Nanobody substitutions against a MazF family protein

The target is a protein from Nitrospirota annotated as a MazF family transcriptional regulator, and the sequence used may be just one domain of it. The binding site is made largely of loops, with neighboring strands and a short stretch of helix. The binder is a nanobody, numbered sequentially along its chain rather than by an antibody scheme. All structures and binding effects here come from computation, and nothing has been measured.

Target sequence: MTSYDRGDVVLATLPFSGLTGIKQRPAVVVSAPHPSVDLLLLPPTSKLEHLQLGEFALADWKAAGLLFPSAIKRGLFTLDSARINRRFGRLTTADQEGLNRALRLWLGL

Starting nanobody: QVQLVESGGGLVQAGGSLRLSCAASGRTFSDYPMGWFRQAPGKEREFVAVVLWNGSYTDYAHSVKGRFTISRDNAKNTVYLQMNSLKPEDTAVYYCAVNDETEYRPGETYWGQGTQVTVSS

At the outset, the nanobody's framework and nearby loop residues cover a hydrophobic patch formed by the target's Trp61, Leu67, Phe68 and Pro69. Its three binding loops, CDR1, CDR2 and CDR3, also meet the target's largely polar stretch from Thr45 to Glu49, and CDR3 reaches toward the target's Lys23 and Arg25. Each mutant is compared with the working design, the best one so far.

The first mutant has glycine in place of Leu52 in CDR2, and computed binding is essentially unchanged. The leucine rests against the target's Leu48 and Pro69, and glycine gives up both. The binder's Tyr57 now meets Leu48, which may compensate. The starting sequence remains the working design.

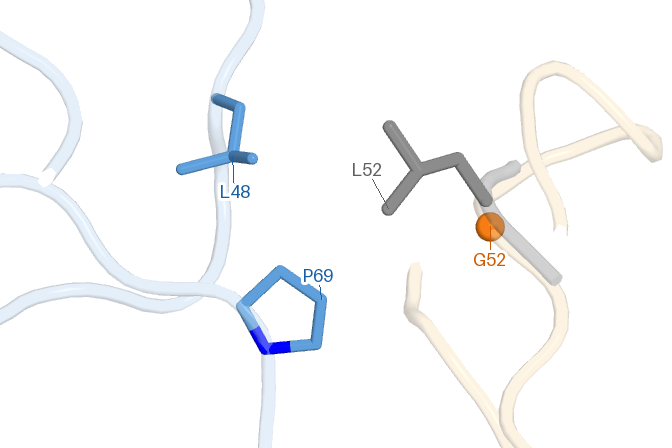
Glycine in place of Leu52 near the target's Leu48 and Pro69, with the old side chain gray, the new one orange and target residues blue. Dashes in these pictures mark polar contacts in a single prediction; the text follows the consensus of the predictions, so the two can differ.

Glutamate in place of Arg105 in CDR3 is expected to make little difference and is not kept. Either side chain lies against the target's Phe16, so charge seems unimportant in this arrangement of the loop. Elsewhere, the binder's Asp31 gains a backbone hydrogen bond to the target's Lys47, while its Asn99 loses hold of the target's Ser46.

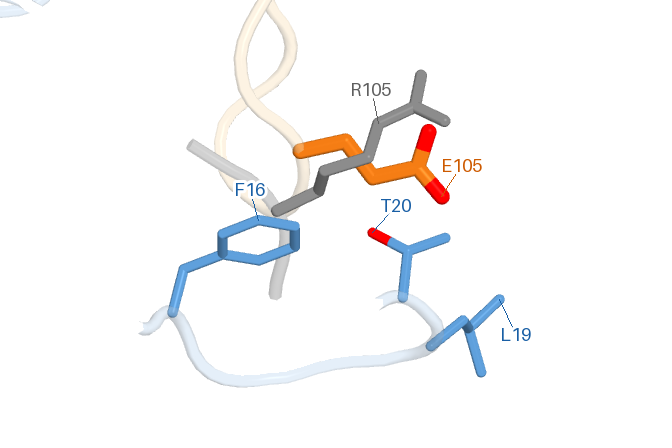
Glutamate in place of Arg105, with the target's Phe16, Leu19 and Thr20.

With tryptophan in place of Gly35 in CDR1, computed binding goes down, and the mutant cannot be placed reliably on the target. Gly35 only grazes the target's Phe68. There may be no room here for a large ring, though without a dependable structure that is only an inference.

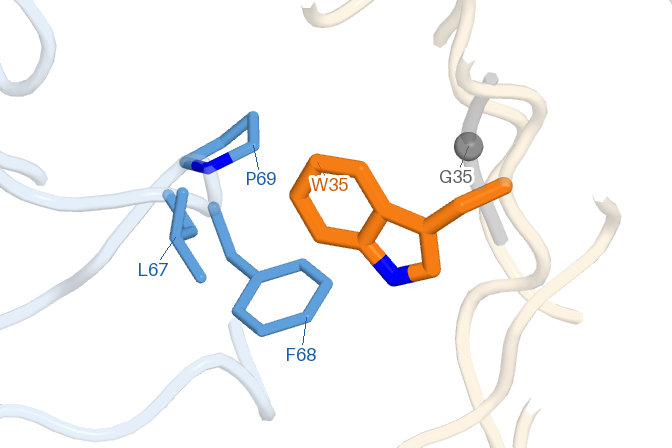
Tryptophan in place of Gly35, with the target's Leu67, Phe68 and Pro69.

The next mutant combines valine in place of Pro33 in CDR1 with asparagine in place of Ala97 and leucine in place of Gly107 in CDR3. The set is computed to be unfavorable, and its position on the target is uncertain. In the working design, Pro33 and Ala97 both touch the target's Phe68, Pro33 also meets Ser46, and Gly107 just brushes the target's Arg25. Disturbing the fit around Phe68 is plausible, but no single substitution can be blamed.

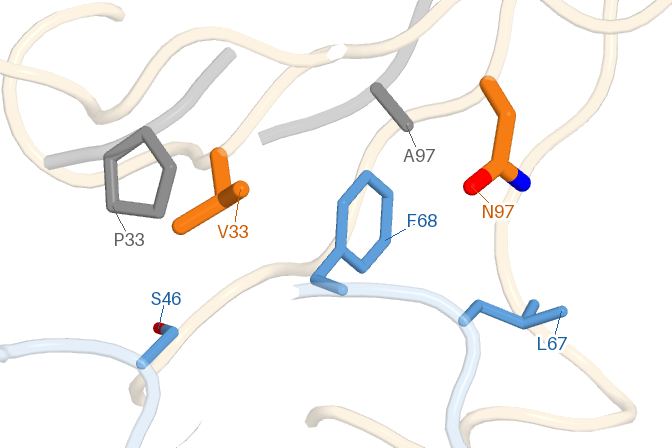
Valine in place of Pro33 and asparagine in place of Ala97, with the target's Ser46, Leu67 and Phe68.

Asparagine in place of Tyr32 in CDR1 is expected to help. The tyrosine leans on the target's Lys47, which asparagine hardly reaches. However, the binder's neighboring Asp31 now makes a salt bridge and a backbone hydrogen bond with that lysine, so removing the ring may let the opposite charges meet. This mutant becomes the working design.

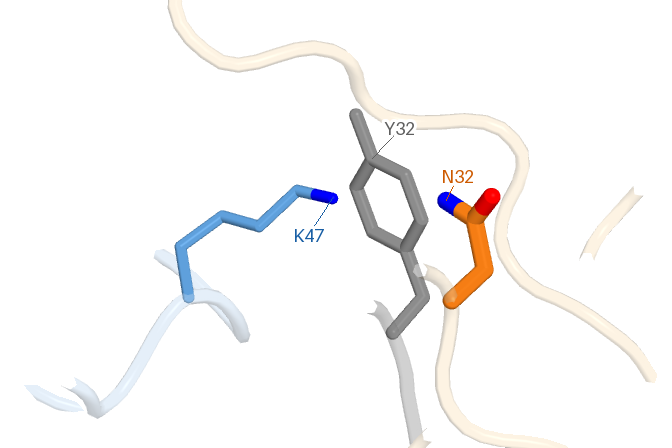
Asparagine in place of Tyr32, with the target's Lys47.

Computed binding goes down with asparagine in place of Asp31, valine in place of Tyr104 and threonine in place of Glu108. Neutral Asn31 loses the new bonds to the target's Lys47, and in CDR3 the shorter Thr108 scarcely reaches the target's Lys23. Position 104 has no lasting contact in either form. Removing acids beside lysines could explain the result, although their separate effects are unknown.

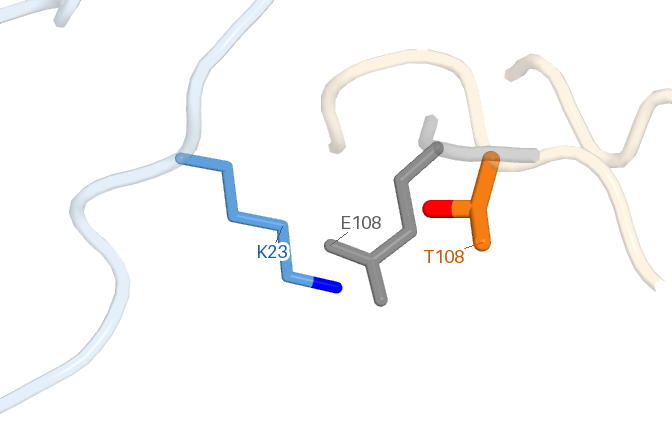
Threonine in place of Glu108, with the target's Lys23.

Alanine in place of Thr109 in CDR3 is computed to be unfavorable. Threonine sits against the target's Leu67, whereas alanine only skims Leu67 and Phe68. The binder's Asp31 also loses its salt bridge. The hydrophobic patch probably needs more side chain here than a lone methyl group.

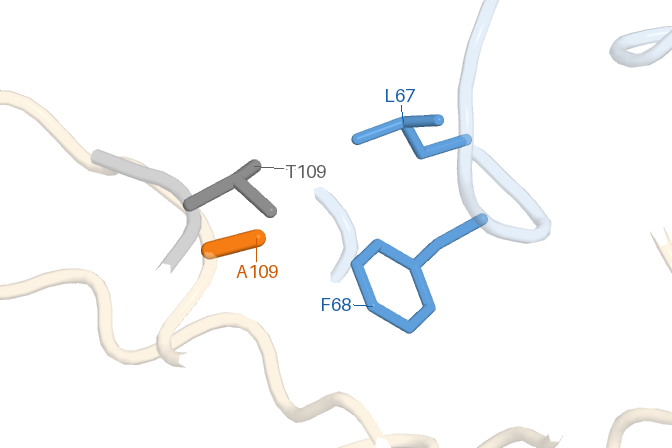
Alanine in place of Thr109, with the target's Leu67 and Phe68.

Glycine in place of Leu52, now alongside Asn32, leaves computed binding about level. The leucine's contact with the target's Leu48 again passes to the binder's Tyr57, and the binder's Ser56 gains a hydrogen bond to the target's Glu49. The changes appear to balance, and Leu52 stays.

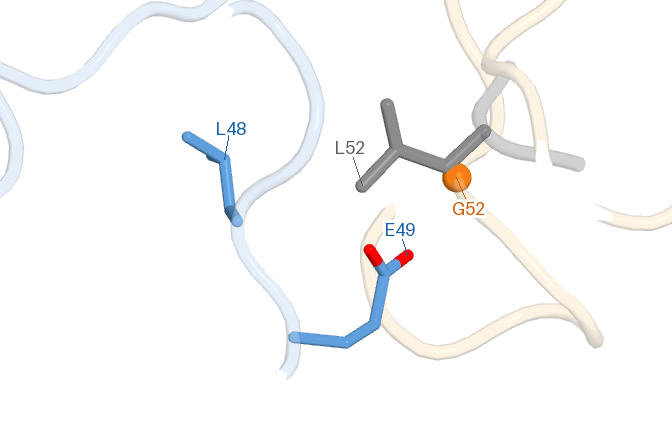
Glycine in place of Leu52, with the target's Leu48 and Glu49.

With glycine in place of Pro106 in CDR3, computed binding goes up. Proline's contact with the target's Arg25 disappears, and glycine only brushes the target's Pro44. The gains lie nearby: the binder's Tyr104 settles against the target's Lys23 and Arg25, and its Glu101 against the target's Ser46. Glycine permits backbone angles that proline forbids, which probably lets the loop find a better fit. Gly106 joins Asn32 in the working design.

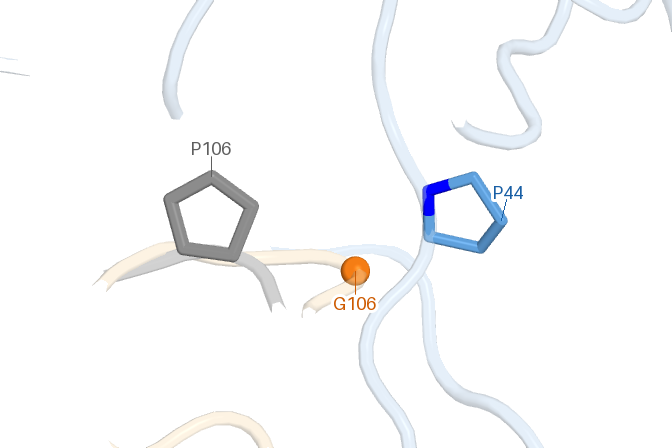
Glycine in place of Pro106 near the target's Pro44, with the old binder overlaid on the new pose.

Serine in place of Gly35, together with isoleucine in place of Val50 and leucine in place of Tyr57 in CDR2, is expected to hurt badly. Like glycine, Ser35 hardly touches the target's Phe68. Ile50 keeps the target's Phe68 and Pro69 but loses Trp61, and Leu57 gives up the tyrosine's contact with Pro69. Coverage of the hydrophobic patch thins, though the cost cannot be divided among the three.

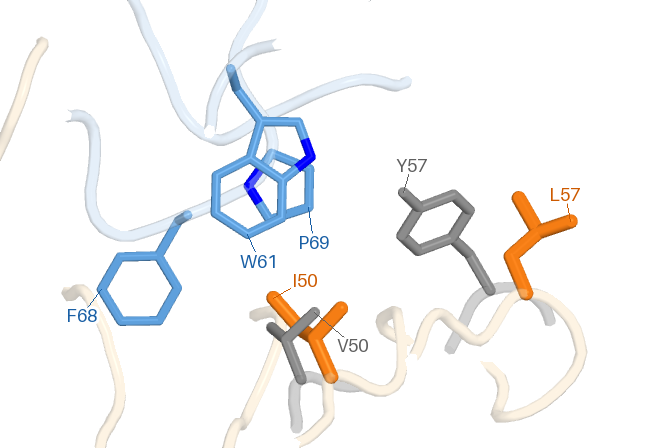
Isoleucine in place of Val50 and leucine in place of Tyr57, with the target's Trp61, Phe68 and Pro69.

When glutamate in place of Arg105 is tried in this working design, computed binding goes down sharply. With Gly106 beside it, the arginine lies along the target's Pro43, Pro44, Thr45 and Lys73 and hydrogen-bonds to the backbone of Lys73 and Arg74. Glutamate is shorter, cannot donate those bonds, and only grazes the target's Ser17 and Arg25. The same substitution was neutral earlier, so its cost appears to depend on how the loop sits.

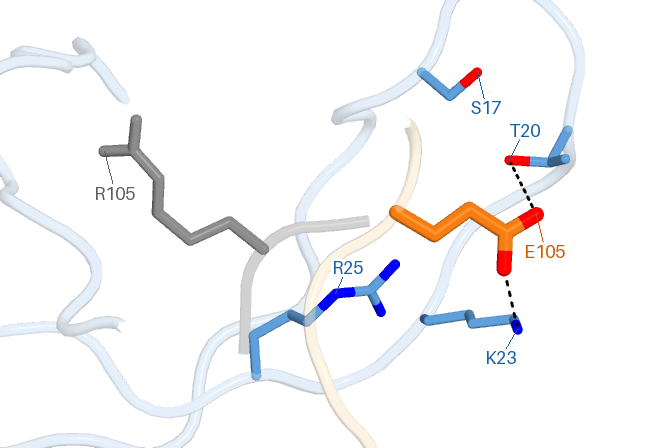
Glutamate in place of Arg105 near the target's Ser17, Thr20, Lys23 and Arg25, with the old binder overlaid on the new pose.

Serine in place of Thr102 in CDR3 is computed to be neutral and is not adopted. Neither residue stays in touch with the target, so the missing methyl group has little to affect.

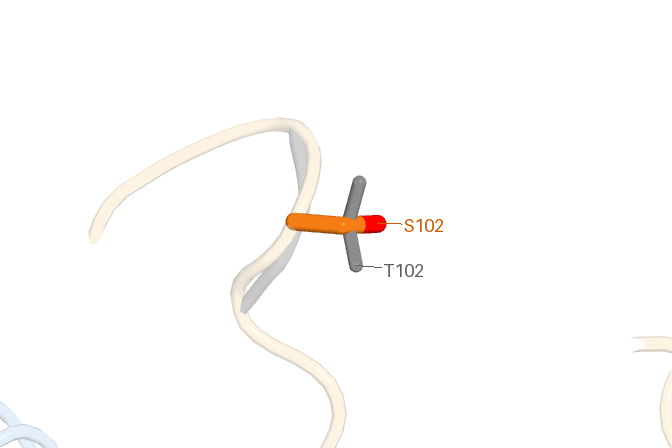
Serine in place of Thr102, with no target residue near enough to show.

Computed binding hardly moves with threonine in place of Leu52. The leucine's contact with the target's Pro69 gives way to a faint one with Leu48, again suggesting that this side chain contributes little.

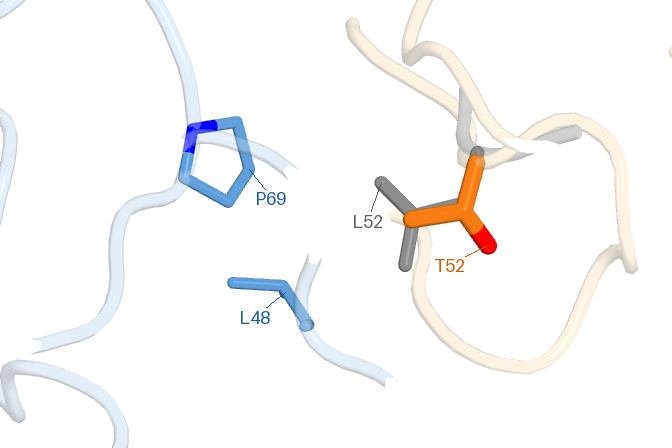
Threonine in place of Leu52, with the target's Leu48 and Pro69.

Isoleucine in place of Val50, this time alone, is expected to hurt. Both residues touch the target's Trp61, Phe68 and Pro69, so the contacts do not explain the drop. The extra carbon may crowd a space that valine already fills.

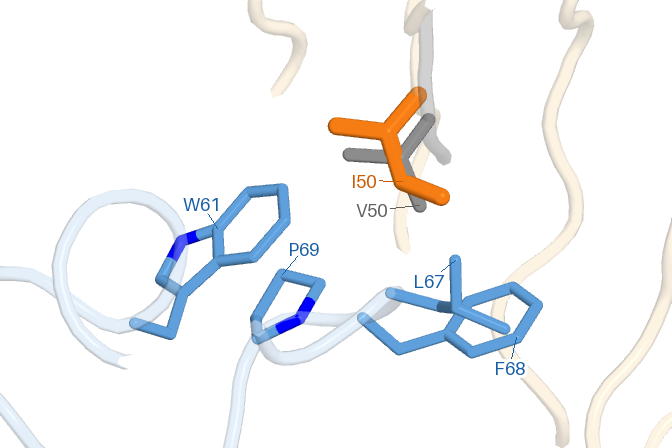
Isoleucine in place of Val50, with the target's Trp61, Leu67, Phe68 and Pro69.

Methionine in place of Leu52 has no appreciable effect on computed binding. The flexible chain reaches the target's Leu48 as well as Pro69, but the added contact brings no evident benefit, and the working design stands.

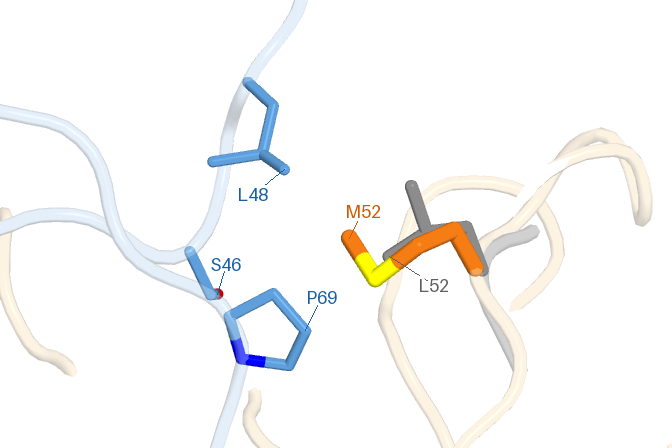
Methionine in place of Leu52, with the target's Ser46, Leu48 and Pro69.

A mutant with leucine in place of Tyr57, glycine in place of Tyr104 and aspartate in place of Arg105 is computed to be highly unfavorable. Leu57 loses the target's Pro69, and Gly104 has no ring to lay against the target's Phe16, Lys23 and Arg25. Asp105 forms a salt bridge with Arg25 but gives up the arginine's broad contacts. That new charge pair apparently cannot repay the combined losses.

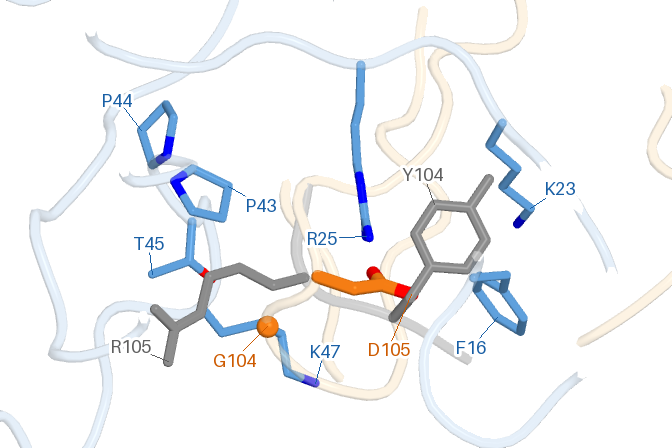
Aspartate in place of Arg105 and glycine in place of Tyr104, with target residues including Phe16, Lys23, Arg25 and Pro43 to Thr45.

Aspartate in place of Gly107 is expected to hurt a great deal. It gains a salt bridge with the target's Arg25, but the binder's Tyr104 comes away from the target's Lys23 and Arg25, and its Arg105 leaves the target's Pro43. The acid seems to reach its partner at the expense of the surrounding loop.

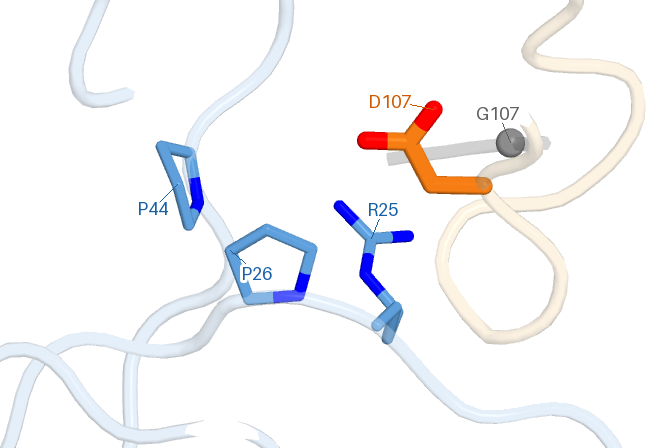
Aspartate in place of Gly107, with the target's Arg25, Pro26 and Pro44.

With glycine in place of Leu52, tyrosine in place of Asn54 and tryptophan in place of Gly107, computed binding goes up. Asn54 in CDR2 had no lasting contact, whereas Tyr54 lies against the target's Glu49 and His50 and makes a backbone hydrogen bond to Glu49. Trp107 spreads across the target's Arg25, Pro26, Pro44 and Thr45, where prolines and an arginine offer good surfaces for a flat ring. Gly52 has only a faint contact with Glu49.

The whole nanobody shifts, bringing framework residues Phe37 and Phe47 onto the target's Phe68 and Pro69, respectively, while Val50 leaves the target's Trp61. Since Gly52 alone was neutral in earlier designs, the aromatic residues are the likelier source of the gain, but neither is tested separately. All three substitutions enter the working design.

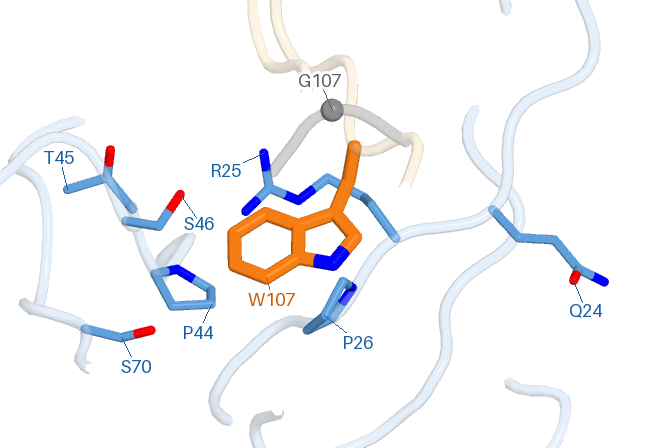
Tryptophan in place of Gly107, with target residues including Arg25, Pro26, Pro44 and Thr45.

Leucine in place of Val50, glutamate in place of Tyr54 and proline in place of Glu108 together send computed binding steeply down. Leu50 still meets the target's Phe68 and Pro69. Glu54 loses the tyrosine's hold on the target's Glu49 and His50 and brings a like charge near Glu49. Position 108 has no persistent contact either way, though proline could constrain CDR3. Any of these may contribute, and the mutant is dropped.

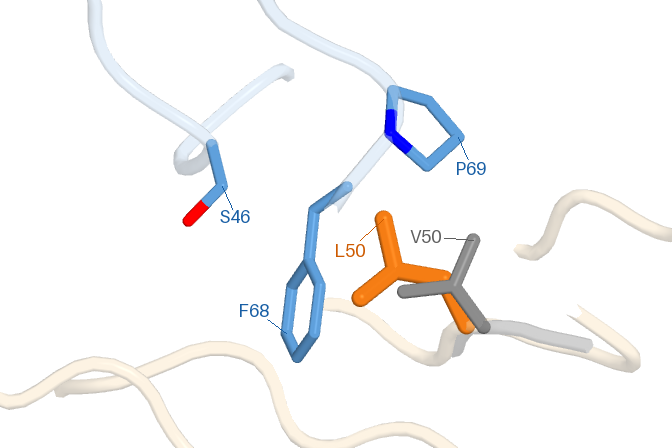
Leucine in place of Val50, with the target's Ser46, Phe68 and Pro69.

The best design overall therefore carries Asn32, Gly52, Tyr54, Gly106 and Trp107. Its predicted binding is far better than that of the start, and its interface is modelled with confidence.

Final nanobody: QVQLVESGGGLVQAGGSLRLSCAASGRTFSDNPMGWFRQAPGKEREFVAVVGWYGSYTDYAHSVKGRFTISRDNAKNTVYLQMNSLKPEDTAVYYCAVNDETEYRGWETYWGQGTQVTVSS

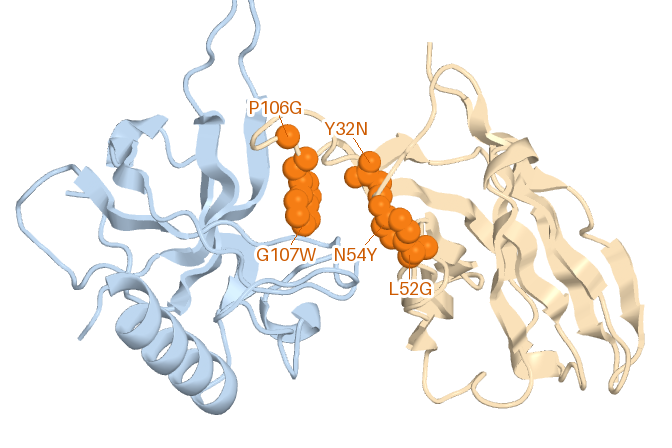
The final complex, with the target pale blue, the binder pale orange and side chains that differ from the start as orange spheres.

The predictions favor a binder that covers the target's Trp61, Leu67, Phe68 and Pro69 with closely fitting, mostly hydrophobic side chains. Here these are Phe37, Phe47, Val50, Tyr57, Ala97, Thr109 and Trp111, with valine preferred to isoleucine at 50 and threonine to alanine at 109. The target's Thr45 to Glu49 stretch suits hydrogen-bonding partners, supplied by the binder's Asn99, Glu101, Ser56 and CDR2 backbone. Asparagine is favored over tyrosine at binder position 32, as is flexible glycine over proline at 106. Aromatic rings at 54 and 107 are favored as part of a set, while 52 and 102 tolerate the changes tried.

The binder's Arg105, which ends up against the target's Leu14 and Phe77, is best retained alongside Gly106. The predictions argue against bulk at binder position 35 and against acids at 105 or 107 in the glycine-containing loop, where even a salt bridge to the target's Arg25 does not appear to make up for lost fit.